Client: Which surface of the target, a four-helix bundle protein from the Patescibacteria group, does this antibody Fv cover?

Target: MQSFKELIVWQRAMELVREVYKASAKLPNTEMYGLTNQMRRCAVSIPSNIAEGRKRGTQRDFTQFLRIADGSAAELETQILLACDLYQVKEFERSKELLSEVQKMLGAIIRTFSLQAASYKLPARKKQHA

Starting design: VH: QVQLQESGPGLVKPSETLSLTCTVSGFGGLYIKYHWVRQAPGKGLEWLGVIDHSGNTNYNTPFTSRLTISVDTSKNQFSLKLSSVTAADTAVYYCARSDFNALAHWGQGTLVTVSS VL: EIVLTQSPDFQSVTPKEKVTITCRASQSLLIDLHWYQQKPDQSPKLLIKHALISVSGIPSRFSGSGSGTDFTLTINSLEAEDAATYYCQQGDGGLYTFGQGTKLEIK

Here is the predicted structure of the unmutated complex.
């Protein structure tokens, strides 16, 4: 398996983190330890969990960590929508694009691994009992 | 706006070196790479090799002994040299630019014929 | 080396019908697979990147799906201008390969 640094989904997630930091800097300073802090922690969690899952060495563990990354992506999406609603900031459009791409990639990988795991465990006919 | 344009001789004699240059509108950053791809008449696309802005290269295995790709950032160019050509090297040669492994930008292509 | 095998090699199709083209990789790519359209005497044109992301300016009837080893390009409601050769491509590990191509013709 190649290094997590060569994974396209990790690279796009790293770009997403950079954009979230840029955009969240436009929120009021009163949010520094509130919404801004929460958004940045969620954004960093996405590539961090992709990397940790890859280092665990099994497809099952990788899939588990991709699900955690996907959960962090949904949390970040909610926080971006709140920021835009509460403060009418326009700086999150690039972040929204990257987040959507990352979510699509995570969903496709997770779905494929879940289907493979289900097919392997439950063949059409079992030969030992029934 | 990203632009790429191939240039070089359209006719090369057998056993000589095919030499092409691609002029680019500018070199990109971390995940941007520059490729040579060819297509023999009536055939599919064949990847030849890639170079990044720092000069790191990877070549398709059959070409490792004959192929050199280089970059000159001061001229906004990268180039291809393919030595010891035969008629099998007759093809349209494309330069291309990738971003995250997807070749989003291509030159128009230039036909190179290997013939006596 | 990662081998990409497309299916079918050739397909004659009726306008307005749905077309699917498959690409199978010899190793898992996750989502590092890209689709191109090439019309006669033209450069290839990127349609879909990273298995499922449509490139800006590409008609919405083109979509991509799959991950791992099995990937599909779908054209919903084929148009006459879609007659072309289609290629999949990967770049995993810094070595790039193309599938052998799928030629679509209009009946």
């Amino acid at each position: 398996m190649q290094s997590f640094k060569e994974l396209i989904v990790w690279q796009r997630a790293m770009e997403l983190v950079r954009e979230v930091y840029k955009a969240s800097a436009k929120l009021p300073n009163t949010e520094m330890y509130g919404l801004t802090n929460q958004m940045r922690r969620c954004a960093v969690s996405i590539p961090s969990n992709i990397a940790e899952g890859r280092k665990r060495g099994t497809q099952r563990d990788f899939t588990q960590f991709l699900r955690i990354a996907d959960g962090s992506a949904a949390e970040l999406e909610t926080q971006i929508l709140l920021a835009c609603d509460l403060y009418q900031v326009k700086e999150f459009e690039r972040s929204k694009e990257l987040l959507s791409e990352v979510q699509k990639m995570l969903g496709a990988i997770i779905r494929t691994f879940s289907l493979q795991a289900a097919s392997y465990k439950l063949p059409a006919r079992k030969k030992q009992h029934a | 706006q990203v632009q790429l344009q191939e240039s070089g001789p359209g006719l090369v004699k057998p056993s000589e070196t095919l030499s092409l240059t691609c002029t680019v509108s500018g070199f990109g950053g971390l995940y941007i790479k520059y490729h040579w791809v060819r297509q023999a008449p009536g055939k599919g696309l064949e990847w030849l090799g890639v170079i990044d802005h720092s000069g790191n290269t990877n070549y398709n295995t059959p070409f490792t002994s004959r192929l050199t790709i280089s970059v000159d950032t001061s001229k906004n160019q990268f180039s291809l040299k393919l030595s010891s050509v035969t008629a099998a090297d007759t093809a349209v040669y494309y330069c291309a630019r990738s971003d995250f492994n997807a070749l989003a930008h291509w030159g128009q292509g230039t036909l190179v014929t290997v013939s006596s | 080396e990662i081998v990409l095998t497309q299916s079918p090699d050739f397909q004659s199709v009726t306008p307005k019908e749905k077309v699917t083209i498959t690409c199978r990789a010899s190793q898992s790519l996750l989502i590092d697979l890209h689709w191109y359209q090439q019309k006669p005497d033209q450069s290839p044109k990127l349609l879909i990147k990273h298995a499922l992301i449509s490139v800006s300016g590409i008609p919405s009837r083109f979509s991509g799906s799959g991950s791992g080893t099995d990937f599909t390009l779908t054209i919903n409601s084929l148009e006459a201008e879609d007659a072309a050769t289609y290629y999949c491509q990967q770049g995993d590990g810094g070595l790039y390969t193309f599938g052998q191509g799928t030629k679509l013709e209009i009946k």

Consultant: A mostly helical face. With each chain numbered sequentially, the light chain covers hydrophobic target residues Ile8, Met105, Ala108, Ile109 and Phe113, bordered by Glu101 and Lys104. The heavy chain meets target Gln11 and Arg12. All structures and binding changes here are computed, not measured. Each candidate builds on the best design so far, the template.

Client: Which direction does binding move with valine in place of heavy-chain Asn101 and glutamate in place of light-chain Leu52?

Consultant: Sharply downward, by prediction. Asn101 only grazes target Ile8, while Leu52 rests against target Lys104. The candidate has no reliable pose, so contacts cannot show why.

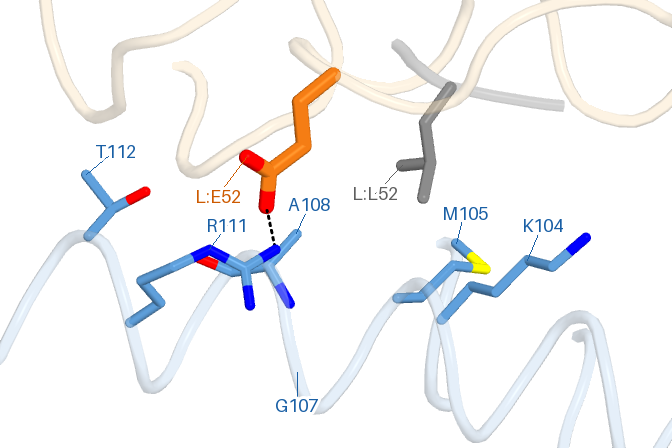
Glutamate in place of light-chain Leu52 near target Lys104 and Ala108, with the old side chain gray, the new orange and target residues blue. Only one of the repeated predictions is pictured each time, with dashes for its possible hydrogen bonds; only those that persist from model to model count as bonds in the text.

Client: Is the target held more firmly with phenylalanine in place of heavy-chain Tyr31, arginine in place of light-chain Leu30 and leucine in place of light-chain Ile31?

Consultant: No, far less firmly, as modelled. Tyr31 normally meets target Gln11, and the light-chain pair covers the hydrophobic patch. No dependable complex emerges, and no single substitution can be blamed.

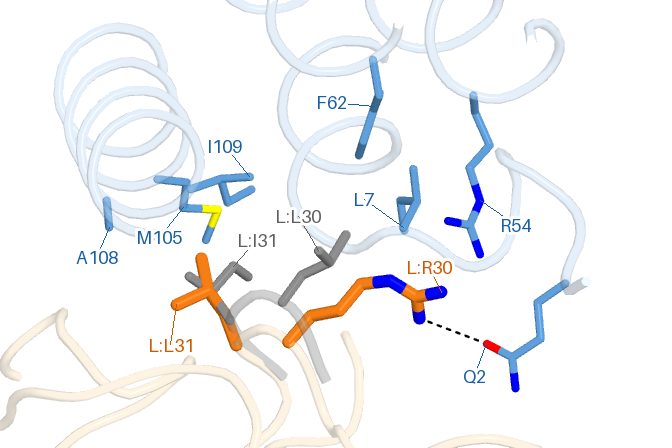
Arginine and leucine in place of light-chain Leu30 and Ile31, with target Phe62, Met105 and Ile109.

Client: Can proline in place of light-chain Ile53 be regarded as beneficial?

Consultant: No, it is predicted to be very detrimental. Ile53 lies against target Glu101 and Lys104. Proline leaves the placement uncertain, perhaps by removing that packing or distorting the loop.

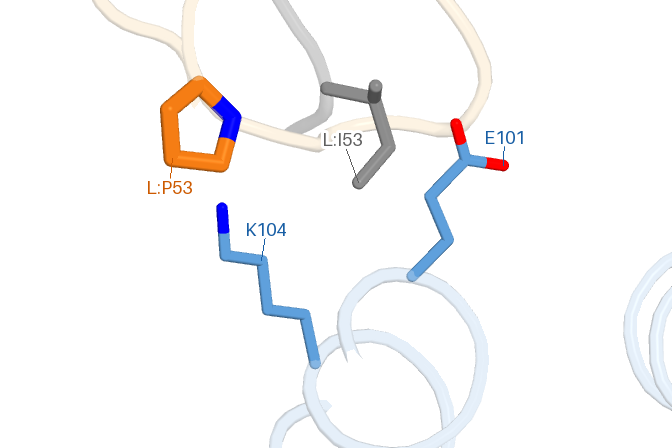
Proline in place of light-chain Ile53, overlaid on the template's pose beside target Glu101 and Lys104.

Client: Judge lysine in place of heavy-chain Asn101, with tryptophan and asparagine in place of light-chain Leu52 and Asp92: does binding drop?

Consultant: Yes, predicted binding drops steeply. In the template, Asp92 hydrogen-bonds to target Gln2 and Leu52 touches target Lys104. Tryptophan may be too bulky, but without a trustworthy pose that is conjecture.

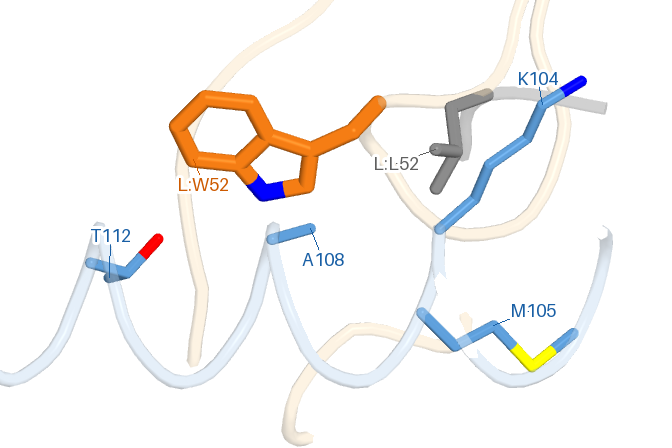
Tryptophan in place of light-chain Leu52, near target Lys104, Met105 and Ala108.

Client: Where does binding go with tryptophan in place of both light-chain Leu30 and Ile31, and tyrosine in place of light-chain Ile53?

Consultant: Far downward, in the model. Leu30 fits against target Ile109 and Phe113, and Ile31 against target Ile8, Met105 and Ile109. No convincing fit remains; three aromatics together may overcrowd the interface.

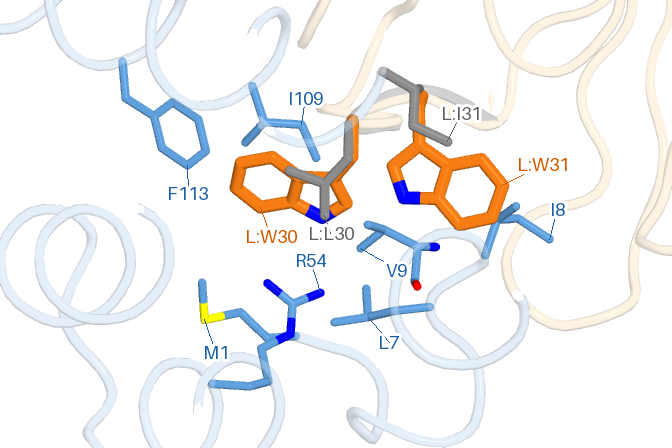
Tryptophans in place of light-chain Leu30 and Ile31, overlaid on the template's pose near target Ile8, Ile109 and Phe113.

Client: I'm curious whether histidine in place of heavy-chain Tyr31, with isoleucine and tyrosine in place of light-chain Asp32 and Leu52, binds more firmly.

Consultant: No, much less firmly, by prediction. The original residues touch target Gln11, Ile8 and Lys104, respectively. Their replacements cannot be placed reliably, leaving the cause open.

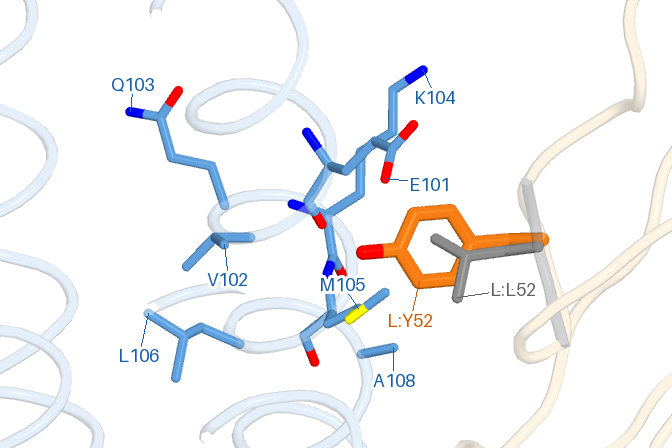
Tyrosine in place of light-chain Leu52, overlaid on the template's pose near target Lys104 and Met105.

Client: Are phenylalanine and arginine in place of light-chain Ile53 and Gly93 beneficial?

Consultant: No, together they are predicted to be inconsequential. Phe53 keeps isoleucine's contacts and adds target Met105, and Arg93 leans on target Glu6, but light-chain Leu52 loses target Lys104. Gains and losses may cancel, and the template stays.

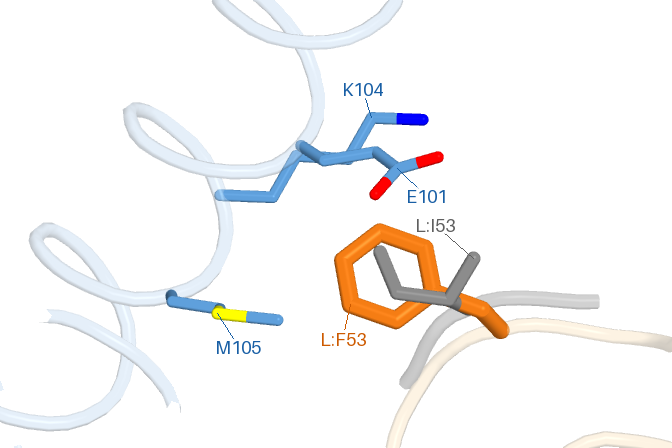
Phenylalanine in place of light-chain Ile53, with target Glu101, Lys104 and Met105.

Client: Judge aspartate in place of light-chain Ile31: does binding drop?

Consultant: Yes, computed binding drops heavily, and no credible pose remains. Isoleucine sits among target Ile8, Met105 and Ile109, where burying a charge is probably costly.

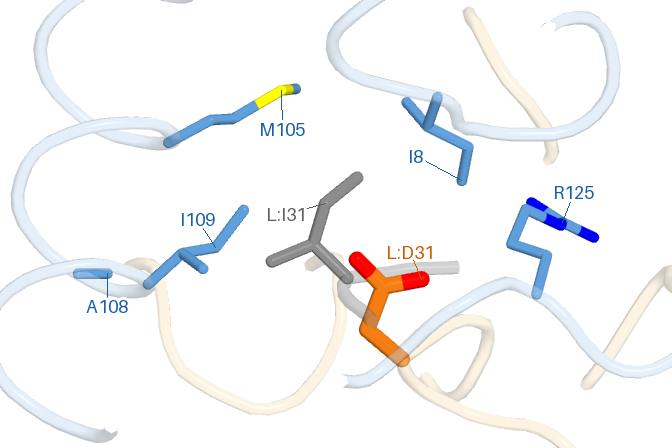
Aspartate in place of light-chain Ile31, with target Ile8, Met105 and Ile109.

Client: Which way does binding move with leucine in place of heavy-chain Phe100?

Consultant: Strongly upward, by prediction, making this the template. Leucine retains target Gln11 and Arg12 and also reaches Ile8. Heavy-chain Tyr31 now touches target Glu15, and heavy-chain Asp99 forms a salt bridge with target Arg12, though it nears the like-charged Glu15. The smaller hydrophobic side chain may let the loop settle closer.

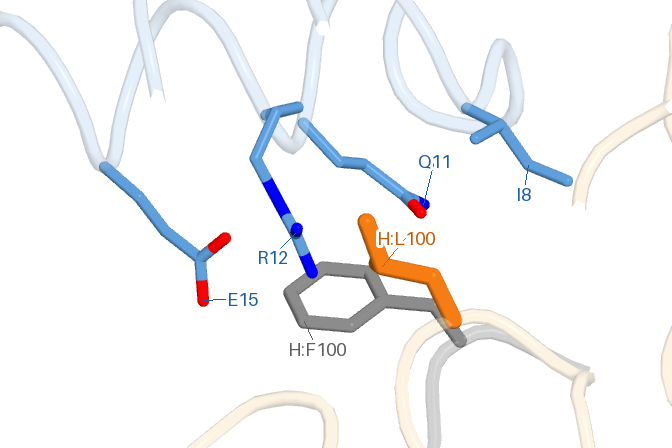
Leucine in place of heavy-chain Phe100, with target Ile8, Gln11, Arg12 and Glu15.

Client: Do aspartate in place of heavy-chain Leu100 and alanine in place of light-chain Asp92 hold the target more firmly?

Consultant: No, far less firmly, as computed. Asp100 pairs with target Arg12 but loses Gln11, and Ala92 makes no lasting contact. Heavy-chain Tyr31 leaves target Glu15, and light-chain Ile31 leaves target Ile8. The salt bridge apparently cannot repay the lost packing.

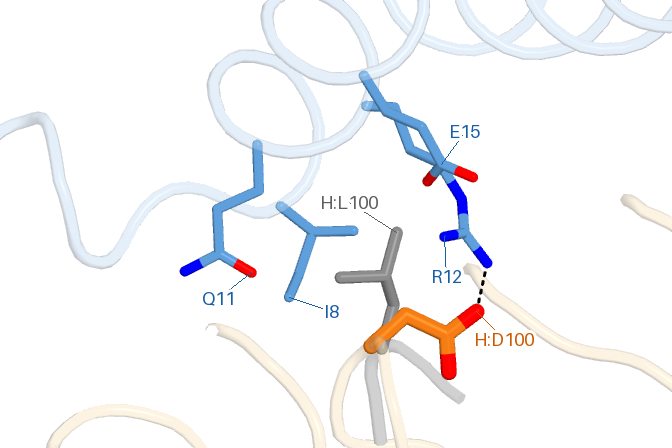
Aspartate in place of heavy-chain Leu100, with target Ile8, Gln11 and Arg12.

Client: Can glycine and aspartate in place of light-chain Lys49 and His50 be considered beneficial?

Consultant: No, the model finds them highly detrimental. Lys49 forms a salt bridge with target Glu101, and His50 covers target Ile8 and Met105. Both roles are plausibly lost, though the new arrangement is unresolved.

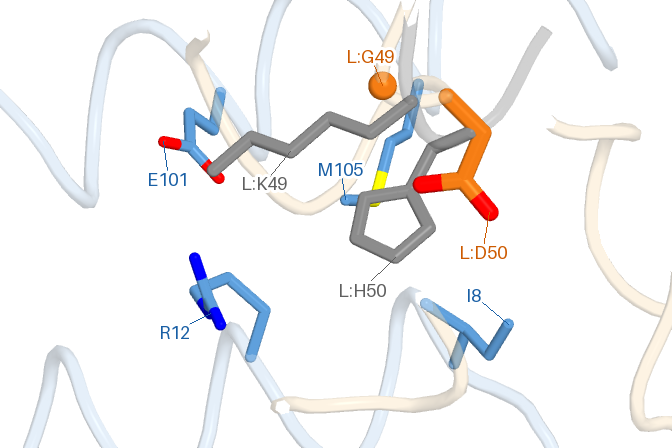
Glycine and aspartate in place of light-chain Lys49 and His50, overlaid on the template's pose near target Ile8, Glu101 and Met105.

Client: Judge phenylalanine in place of heavy-chain Leu100 with glutamate in place of light-chain Leu30: does binding drop?

Consultant: Yes, sharply, by prediction. Phenylalanine undoes the earlier gain, leaving Glu30 as the only difference from the start, yet now no reliable pose forms. A charge probably suits target Phe113 poorly compared with Leu30.

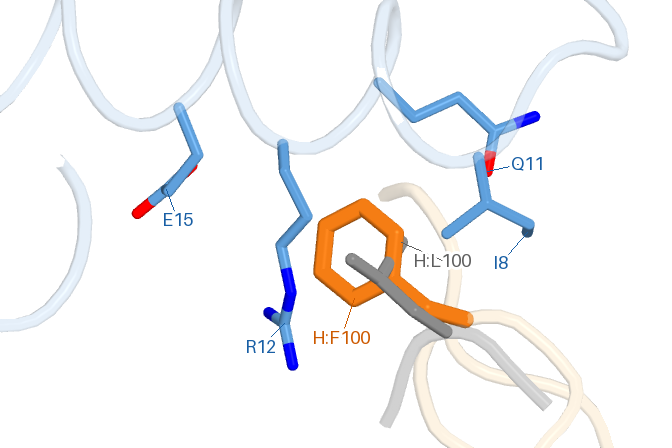
Phenylalanine in place of heavy-chain Leu100, with target Ile8, Gln11 and Arg12.

Client: Which direction does binding take with valine and threonine in place of light-chain Ile31 and Asp92?

Consultant: Upward, as modelled, and both enter the template. Val31 gives up target Ile8 but keeps Met105 and Ile109. Thr92 rests on target Gln2, whereas aspartate only brushes target Met1. Either substitution could be responsible.

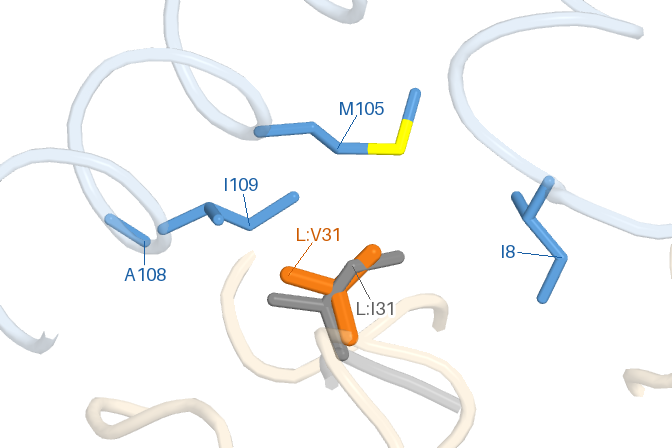
Valine in place of light-chain Ile31, with target Ile8, Met105 and Ile109.

Client: Is binding firmer with lysine in place of heavy-chain Asp99, plus valine and serine in place of light-chain Leu52 and Thr92?

Consultant: Yes, it is predicted to be firmer, and all three carry forward. Lys99 bridges to target Glu15 instead of Arg12, now a like-charged neighbour. Val52 keeps target Lys104 and Ala108, while Ser92 releases target Gln2 and heavy-chain Leu100 loses target Ile8. The new pairing may help, but it is not isolated.

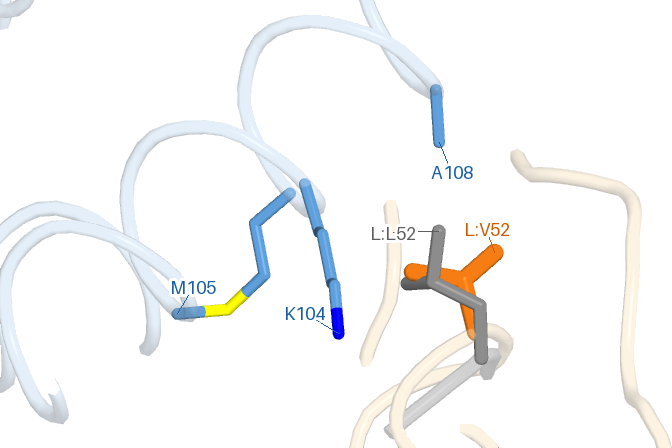
Valine in place of light-chain Leu52, with target Lys104, Met105 and Ala108.

Client: Are glutamate in place of heavy-chain Leu100 and leucine in place of light-chain Val31 beneficial?

Consultant: No, they are expected to be severely detrimental. Both keep their contacts, and Glu100 bridges to target Arg12, but it approaches the negative Glu15. Heavy-chain Tyr31 loses target Glu15, while light-chain Lys49 and Val52 lose target Glu101 and Ala108, suggesting a wider shift.

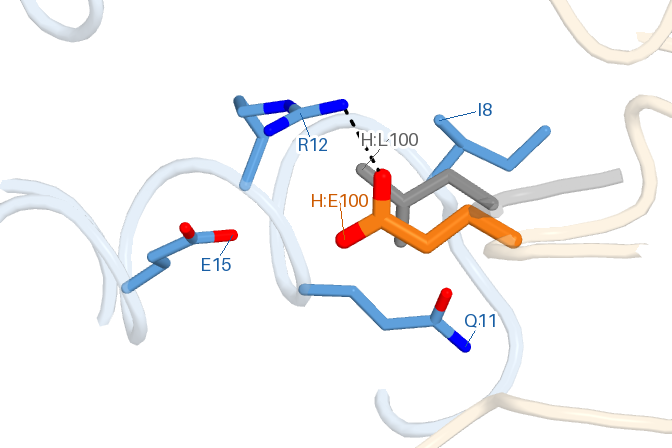
Glutamate in place of heavy-chain Leu100, with target Gln11, Arg12 and Glu15.

Client: Judge asparagine in place of light-chain Asp32: does binding drop?

Consultant: No, predicted binding holds about steady, and the template stays. Both side chains touch target Ile8, so the charge seems dispensable.

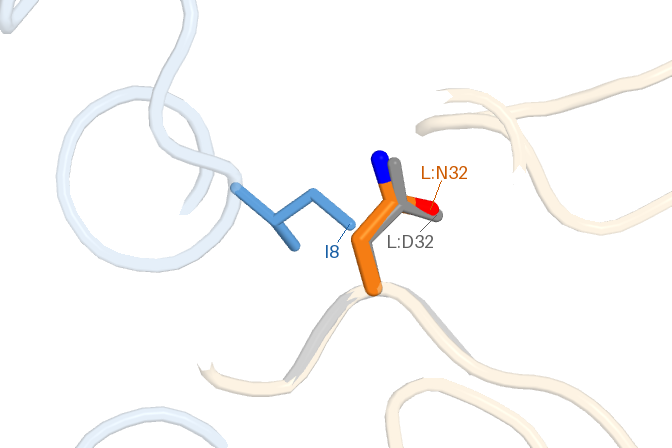
Asparagine in place of light-chain Asp32, beside target Ile8.

Client: Which design ranks highest overall?

Consultant: The one with heavy-chain Lys99 and Leu100 and light-chain Val31, Val52 and Ser92, predicted to bind far better than the start: VH: QVQLQESGPGLVKPSETLSLTCTVSGFGGLYIKYHWVRQAPGKGLEWLGVIDHSGNTNYNTPFTSRLTISVDTSKNQFSLKLSSVTAADTAVYYCARSKLNALAHWGQGTLVTVSS VL: EIVLTQSPDFQSVTPKEKVTITCRASQSLLVDLHWYQQKPDQSPKLLIKHAVISVSGIPSRFSGSGSGTDFTLTINSLEAEDAATYYCQQGSGGLYTFGQGTKLEIK

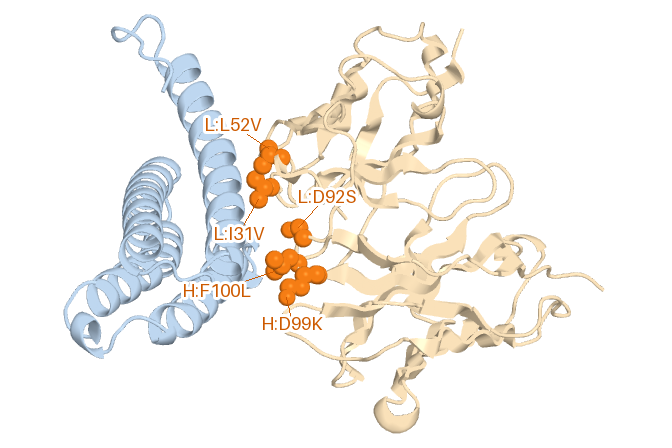
The whole complex, target pale blue and binder pale orange, with side chains that differ from the start as orange spheres.

Client: What does this target want from a binder?

Consultant: The predictions favor modest hydrophobic side chains, most clearly heavy-chain Leu100 against target Gln11 and Arg12. Light-chain Leu30 and Val31 cover the target patch around Met105, Ile109 and Phe113, while light-chain Val52 and Ile53 lie along target Lys104. Phenylalanine appears tolerated in place of that isoleucine.

Around them, the best design pairs heavy-chain Lys99 with target Glu15 and light-chain Lys49 with target Glu101. It keeps heavy-chain Tyr31 on target Gln11, light-chain His50 on target Ile8 and Met105, and the hydrogen bonds from light-chain Ser67 to target Ala108 and Thr112.

The predictions disfavor acids at light-chain 30 and 31 and proline at light-chain 53. Acids at heavy-chain 100, and leucine at light-chain 31 or large aromatics at light-chain 30, 31 and 52, also fare poorly, though that evidence comes only from combined substitutions.